# Side-chain substitutions in a nanobody designed against a DUF2158 protein

The starting design is a nanobody (VHH) modelled against a DUF2158 domain-containing protein from Burkholderiales. All structures and effects described here come from computation, not experiment. Residues are numbered sequentially along each chain, not by an antibody scheme.

Target: MAIKLAVGDVVELKSGGPLLTVVKDRVEQGSKFVQVAWFDGAAVLKQEVLPKDSLQVKGVKPSPEGAAVPTAE

Starting design: QVQLQESGGGLVQAGGSLRLSCAVSGSGFSILEMGWYRQAPGKQREFVASIYSNGLTRYRDSVKGRFTISRDNAKNTVYLQMNSLKPEDTAVYYCNALALDFDLGDLVPAYWGQGTQVTVSS

In silico complex, binder last:
């Protein structure tokens, strides 16, 4: 099942590694990829295009409407 | 455009504390991540701490438990509380931000402050 990602989401590779910030959804590539950015330990900004399925979300965004009720709002 | 203004550096004795501040101003952007890096003379710039728009924080292992990064969303200001300072913490501390601006290219720019000197005497 494809993971849903939005600009600003914090993710990591499922294999581990640094925290990555989603900066662009690569819609032109069938929405299977995102562009991420991060700073390495030496303050160098890195950006890469990665498959969504290689990533897992870190941190919590509020549920759109459904956290306290069965139906999404 | 993003403007970063740092403050709070200075000279302090070992064991002391300082709080650094980094205020973000300007328009036409969304801040995705803010953080602190430091560079001692003759050394590579190194990661200290960061805070993400979703509230997650990260720390360099050598500062965990001594430094705390926090954010005041109403003021667009990030703080670095530095406790139990050691001479090896002496460095220029740089605030940075990863921000989404209206540029439609494939790269998202990063912004840096001018740096503030922290000197810890033994």

The binder sits across the target's strands and neighbouring loops. Its CDR3 residue Leu98 rests on target Thr21, Ala37, Phe39 and Leu45, while CDR2 residues Tyr52 and Leu56 cover target Val10 and Leu19. Framework residues Tyr37, Arg45 and Trp112 meet target Ala43, and binder Asp106 forms a salt bridge with target Lys24. Each round modifies the working design, the best obtained so far, and is compared with it.

## Round 1: T57I and P109Y

T57I with P109Y gives a better predicted binder, and both are kept. Position 57 in CDR2 makes no steady contact before or after, while Tyr109 in CDR3 newly grazes target Leu45. The pose shifts: binder Leu32, Val108 and Ala110 gain target Val23, Gln47 and Leu45 respectively, although the salt bridge and some other packing are lost. The benefit may therefore be indirect.

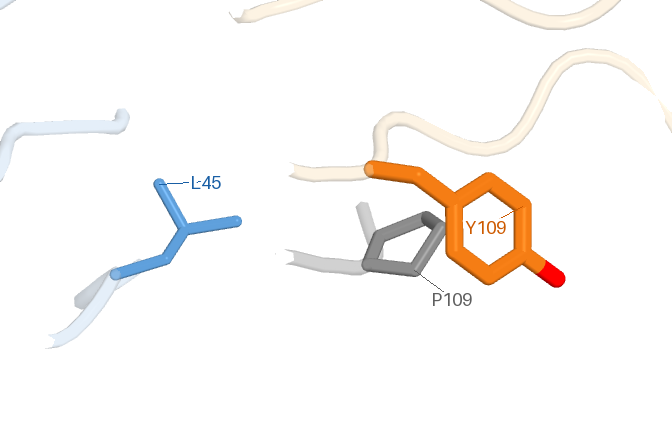
P109Y beside target Leu45, with the old side chain gray, the new one orange and target residues blue. Here and below, any dashes link polar atoms that lie close in one sampled model; a bond that most other predictions lack is treated as absent in the text.

## Round 2: N54V and L98P

N54V and L98P produce a far poorer predicted binder, with no reliable pose. Asn54 had lain against target Val10, and Leu98 across the strands around target Phe39. Proline lacks leucine's reach and constrains the backbone, which may contribute.

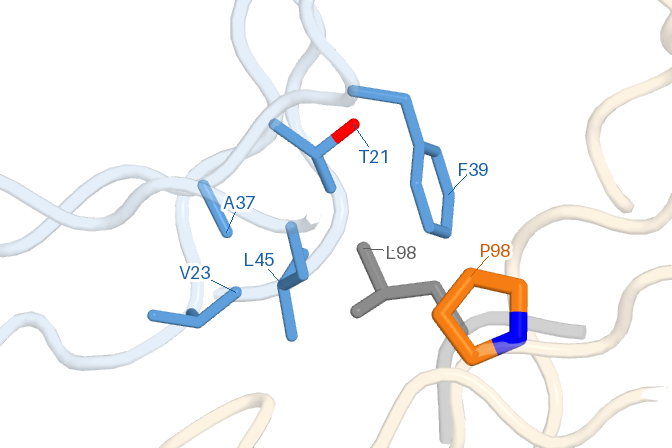
L98P with target Thr21, Ala37, Phe39 and Leu45.

## Round 3: Y52I and I57P

With Y52I and I57P, the design is a much poorer predicted binder and cannot be placed confidently. Isoleucine removes the broad ring that covered target Val10 and Leu19. Position 57 had no steady contact, but proline there could distort CDR2.

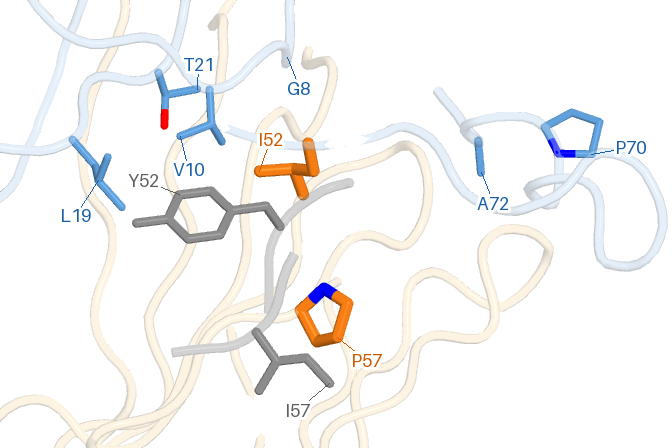
Y52I and I57P near target Val10 and Leu19.

## Round 4: I57M and L98Y

Combining I57M with L98Y also yields a far poorer predicted binder without a dependable pose. Of the replaced residues, only Leu98 made steady contact. Tyrosine may be too large and polar for its place among target Thr21, Ala37, Phe39 and Leu45.

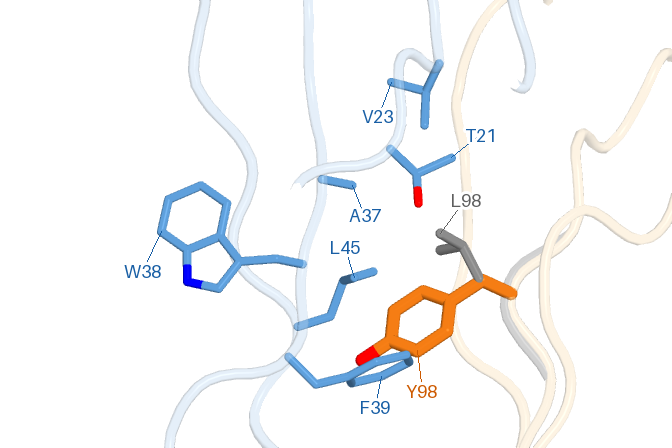
L98Y with target Thr21, Ala37, Phe39 and Leu45.

## Round 5: G55E and N96M

G55E and N96M leave predicted binding essentially unchanged and are not retained. Position 55 still has no steady partner. Met96 in CDR3 presses on target Phe39, which asparagine only brushed, but binder Glu33, Leu56 and Leu98 lose target Phe39, Leu19 and Thr21 respectively. Gain and losses may cancel.

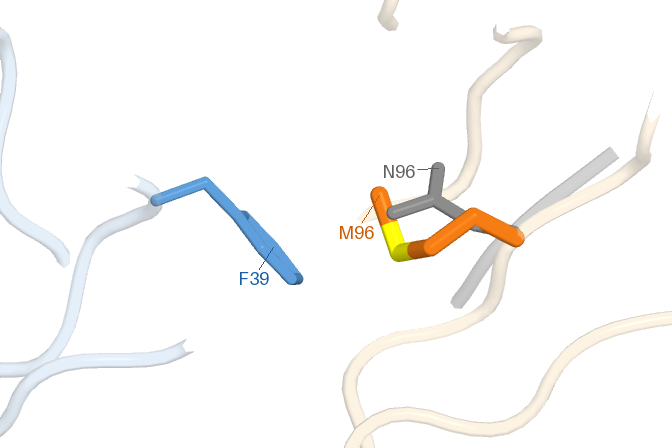
N96M beside target Phe39.

## Round 6: L56Y and A110F

The variant carrying L56Y and A110F is a far poorer predicted binder, and its placement is uncertain. Leu56 had covered target Val10 and Leu19, and Ala110 had fitted against target Phe39 and Leu45. Either aromatic replacement could crowd a site suited to a slimmer side chain.

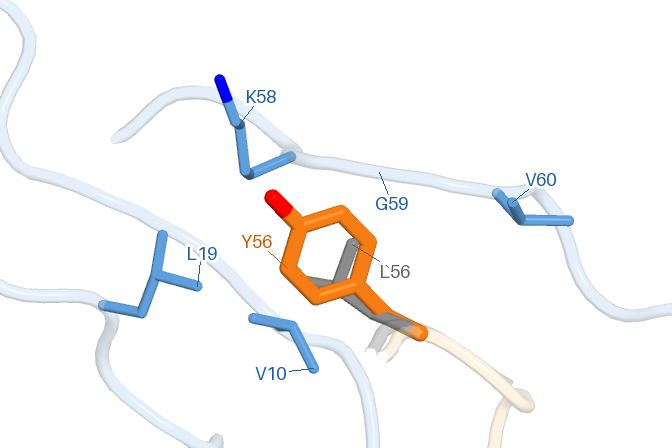
L56Y with target Val10, Leu19 and Lys58.

## Round 7: Y52G, N54Q, G55P and N96P

Together, Y52G, N54Q, G55P and N96P make a much poorer predicted binder with no trustworthy pose. Glycine strips away the ring on target Val10 and Leu19, glutamine lengthens the side chain beside target Val10, and the prolines restrict CDR2 and CDR3. These effects cannot be separated.

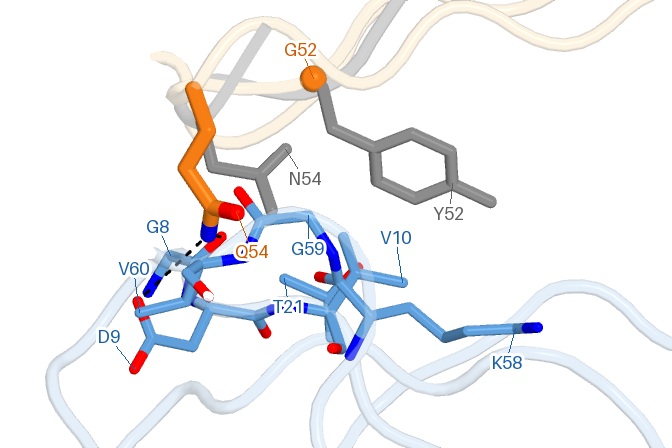
N54Q and Y52G near target Gly8, Val10 and Thr21.

## Round 8: L100W and A110S

A far poorer predicted binder follows from L100W and A110S, again without a settled pose. Leu100 in CDR3 only skimmed target Val7 and Val23, and tryptophan may not fit there. Serine would bring a hydroxyl to nonpolar target Phe39 and Leu45.

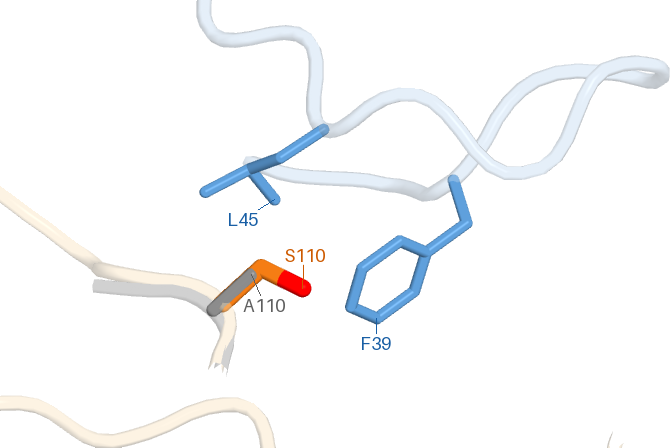
A110S beside target Phe39 and Leu45.

## Round 9: N54E and Y109N

N54E plus Y109N is a much poorer predicted binder that cannot be positioned reliably. Glutamate puts a charge where Asn54 met hydrophobic target Val10, which is plausibly costly. Tyr109 had only a marginal contact with target Leu45 to lose.

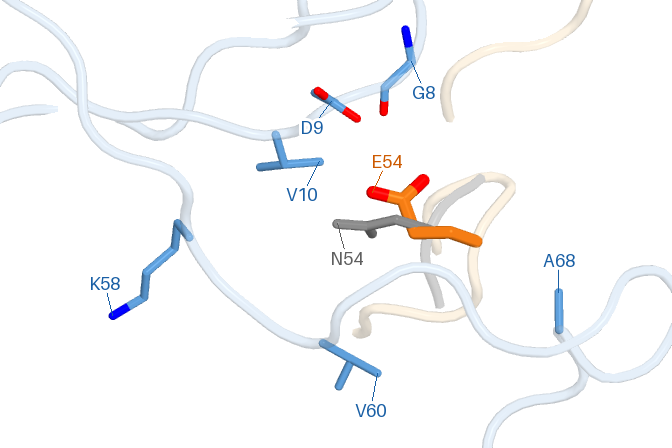
N54E near target Asp9, Val10 and Lys58.

## Round 10: V108P and Y109Q

V108P and Y109Q make a better predicted binder, which becomes the working design. Pro108 preserves valine's contacts with target Val23 and Gln47, and Gln109 grazes target Leu45 as tyrosine did. Binder Leu100 now rests firmly on target Val23. Proline may steady CDR3, though its contribution is not isolated.

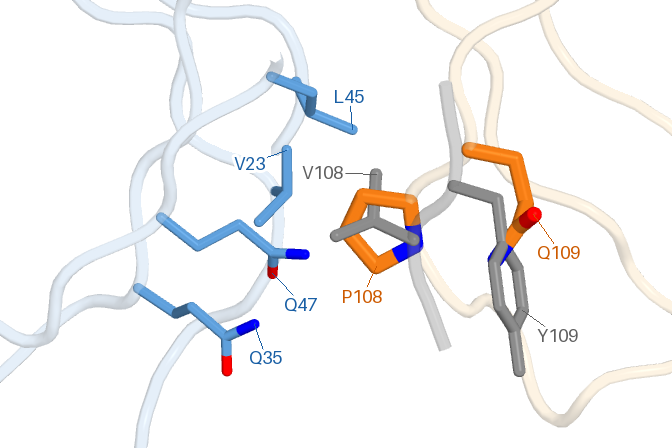
V108P and Y109Q with target Val23, Leu45 and Gln47.

## Round 11: E33L and Q109Y

Adding E33L and the reversion Q109Y gives a better predicted binder, and both are carried forward. The pose shifts, but position 33 in CDR1 stays against target Phe39, and position 109 still only brushes target Leu45. Leucine probably suits the aromatic ring better than a carboxylate, which is costly to shield from water.

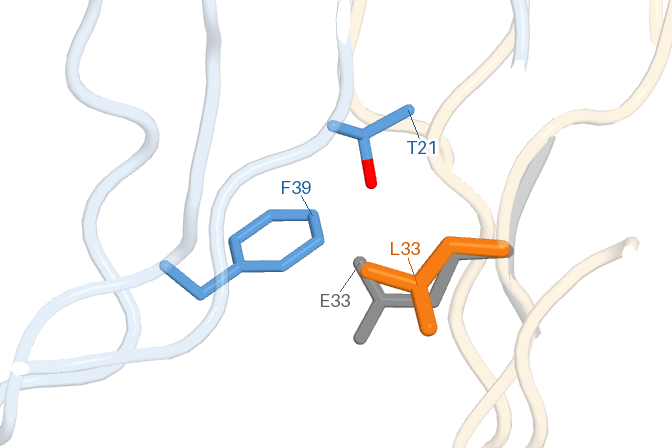
E33L near target Thr21 and Phe39.

## Round 12: L56S and L98I

L56S with L98I is a far poorer predicted binder. Leu56 had by now settled on target Val10, Lys58 and Gly59, whereas serine, in a shifted pose, merely skims target Leu19. Ile98 exchanges target Thr21 for Trp38, and binder Arg58 approaches the like-charged target Lys58. Lost packing and repulsion may both contribute.

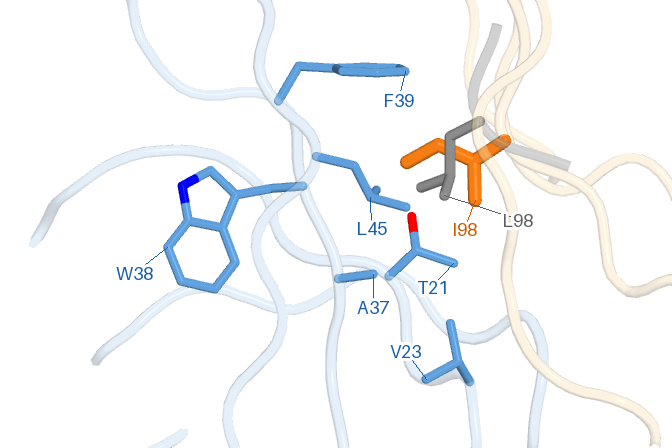
L98I with target Thr21, Ala37, Trp38, Phe39 and Leu45.

## Round 13: L32F, L33F, Y52F and Y109Q

The set L32F, L33F, Y52F and Y109Q results in a much poorer predicted binder. The substituted positions keep their partners, and Phe32 in CDR1 adds target Val7 and Gly8. As the pose moves, binder Asp106 regains its salt bridge to target Lys24, while Leu98 loses target Thr21. The contacts do not clearly explain so large a decline.

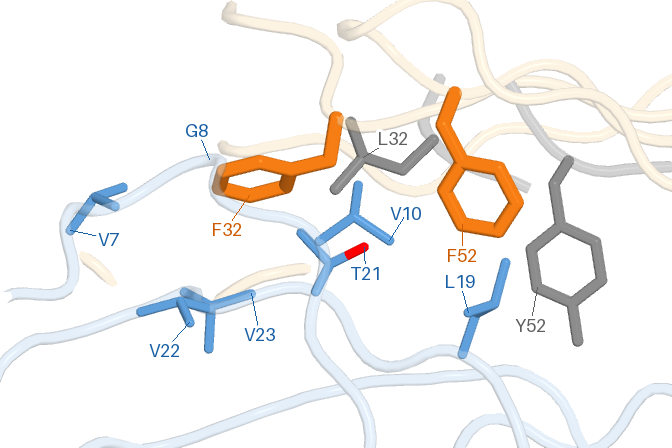
L32F and Y52F near target Val7, Val10, Leu19 and Thr21.

## Round 14: L56I and Y109P

L56I and Y109P give a poorer predicted binder. Ile56 keeps target Lys58 but loses Val10 and Gly59, perhaps because it branches closer to the backbone. Pro109 still grazes target Leu45. The shifted pose brings binder Leu98 onto target Val23 and Leu100 onto target Val7, apparently without compensating.

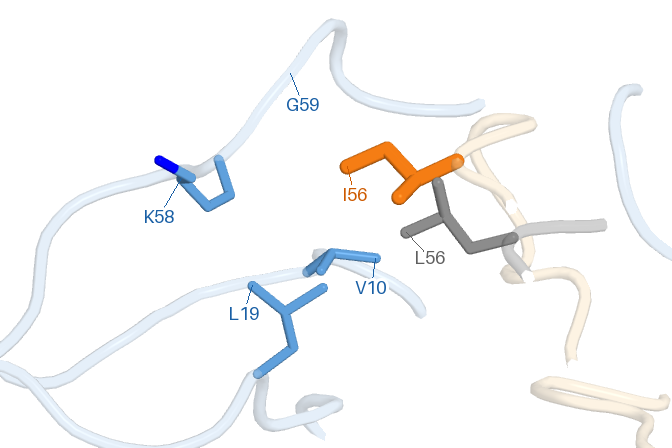
L56I with target Val10, Lys58 and Gly59.

## Round 15: Y109M and A110Y

With Y109M and A110Y, the design becomes a far poorer predicted binder. Met109 has no steady contact. Tyr110 meets target Phe39 and Leu45 as alanine did, but binder Leu98 loses target Phe39, suggesting that the larger ring displaces a central contact.

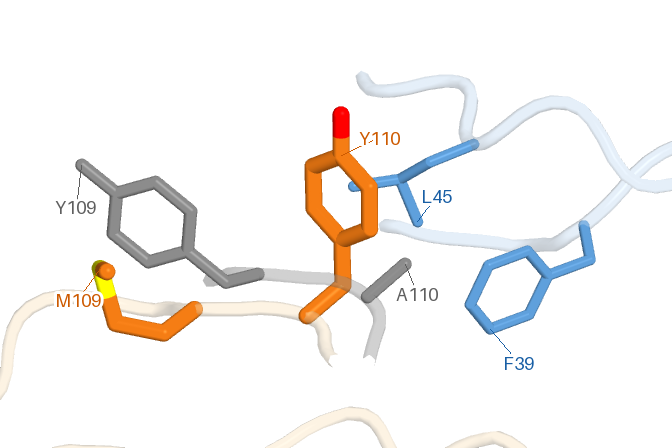
A110Y and Y109M beside target Phe39 and Leu45.

## Round 16: S30R, L56M, L104D and L107E

S30R, L56M, L104D and L107E together yield a better predicted binder, and all are adopted. Positions 30 and 107 previously had no steady partners. In the shifted pose, Arg30 in CDR1 lies against target Val7 and hydrogen-bonds to its backbone, while Glu107 in CDR3 forms a salt bridge with target Lys24. Flexible Met56 trades target Val10 for Leu19, keeping Lys58 and Gly59. Position 104 remains unengaged. The new polar pairings plausibly help, but no single substitution can be credited.

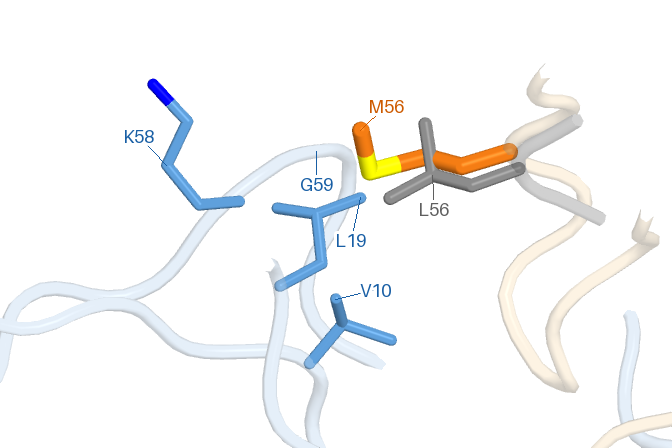
L56M with target Val10, Leu19, Lys58 and Gly59.

## Round 17: Y52K and L100K

Y52K and L100K produce a far poorer predicted binder with no credible pose. Both place charges near hydrophobic surface, where Tyr52 covered target Val10 and Leu19 and Leu100 brushed target Val7 and Val23. Neither patch seems suited to lysine.

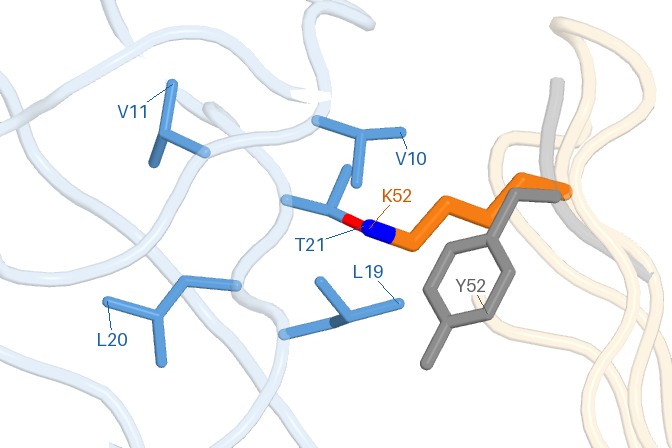
Y52K near target Val10, Leu19 and Thr21.

## Round 18: S53R and L98Y

A much poorer predicted binder, again without a clear pose, results from S53R and L98Y. Ser53 in CDR2 had hydrogen-bonded to the backbone of target Gly8, a close approach that arginine may obstruct. Tyr98 may, as in round 4, overfill the site around target Phe39.

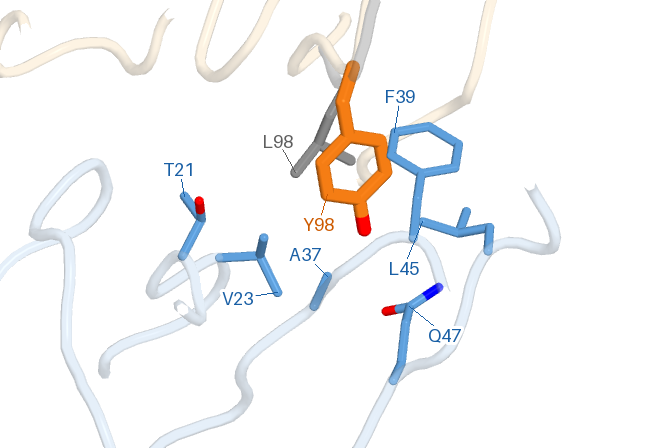
L98Y with target Thr21, Ala37, Phe39 and Leu45.

## The final design and the target's preferences

The best design is that of round 16, a far better predicted binder than the start, with a confidently modelled interface. It carries S30R, E33L, L56M, T57I, L104D, L107E, V108P and P109Y.

Final design: QVQLQESGGGLVQAGGSLRLSCAVSGSGFRILLMGWYRQAPGKQREFVASIYSNGMIRYRDSVKGRFTISRDNAKNTVYLQMNSLKPEDTAVYYCNALALDFDDGDEPYAYWGQGTQVTVSS

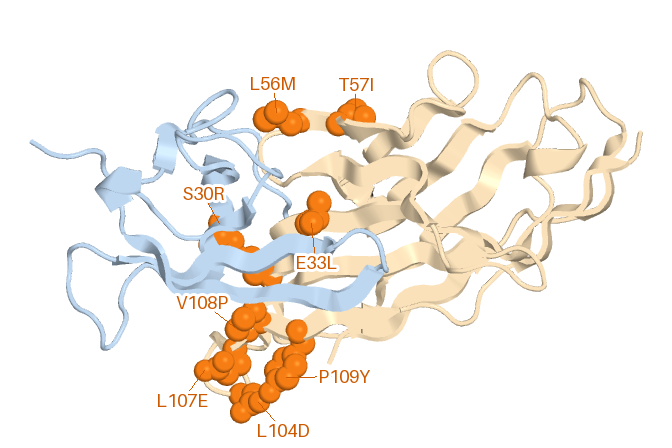
The final complex, with the target pale blue, the binder pale orange and side chains that differ from the start as orange spheres.

Since substitutions were always combined, positional preferences are inferences. The predictions favor closely fitted nonpolar side chains on the target's strands: Leu98 across target Thr21, Ala37, Phe39 and Leu45, with small Ala110 and aliphatic Leu33 beside target Phe39. Binder Leu32 and Pro108 cover target Val23, while framework Tyr37 and Trp112 meet target Ala43.

Around target Val10 and Leu19, they favor Tyr52 and methionine or leucine at position 56, with compact, polar Ser53 and Asn54 bonding to the backbones of target Gly8 and Lys58. Charge appears useful where it has a partner, as with Arg30 at the backbone of target Val7 and Glu107 at target Lys24.

Every variant replacing Tyr52, Asn54, Leu98 or Ala110 is a far poorer predicted binder. The predictions therefore favor preserving these residues and avoiding extra bulk at positions 98 and 110, proline in CDR2, and unpaired charges against the hydrophobic patches.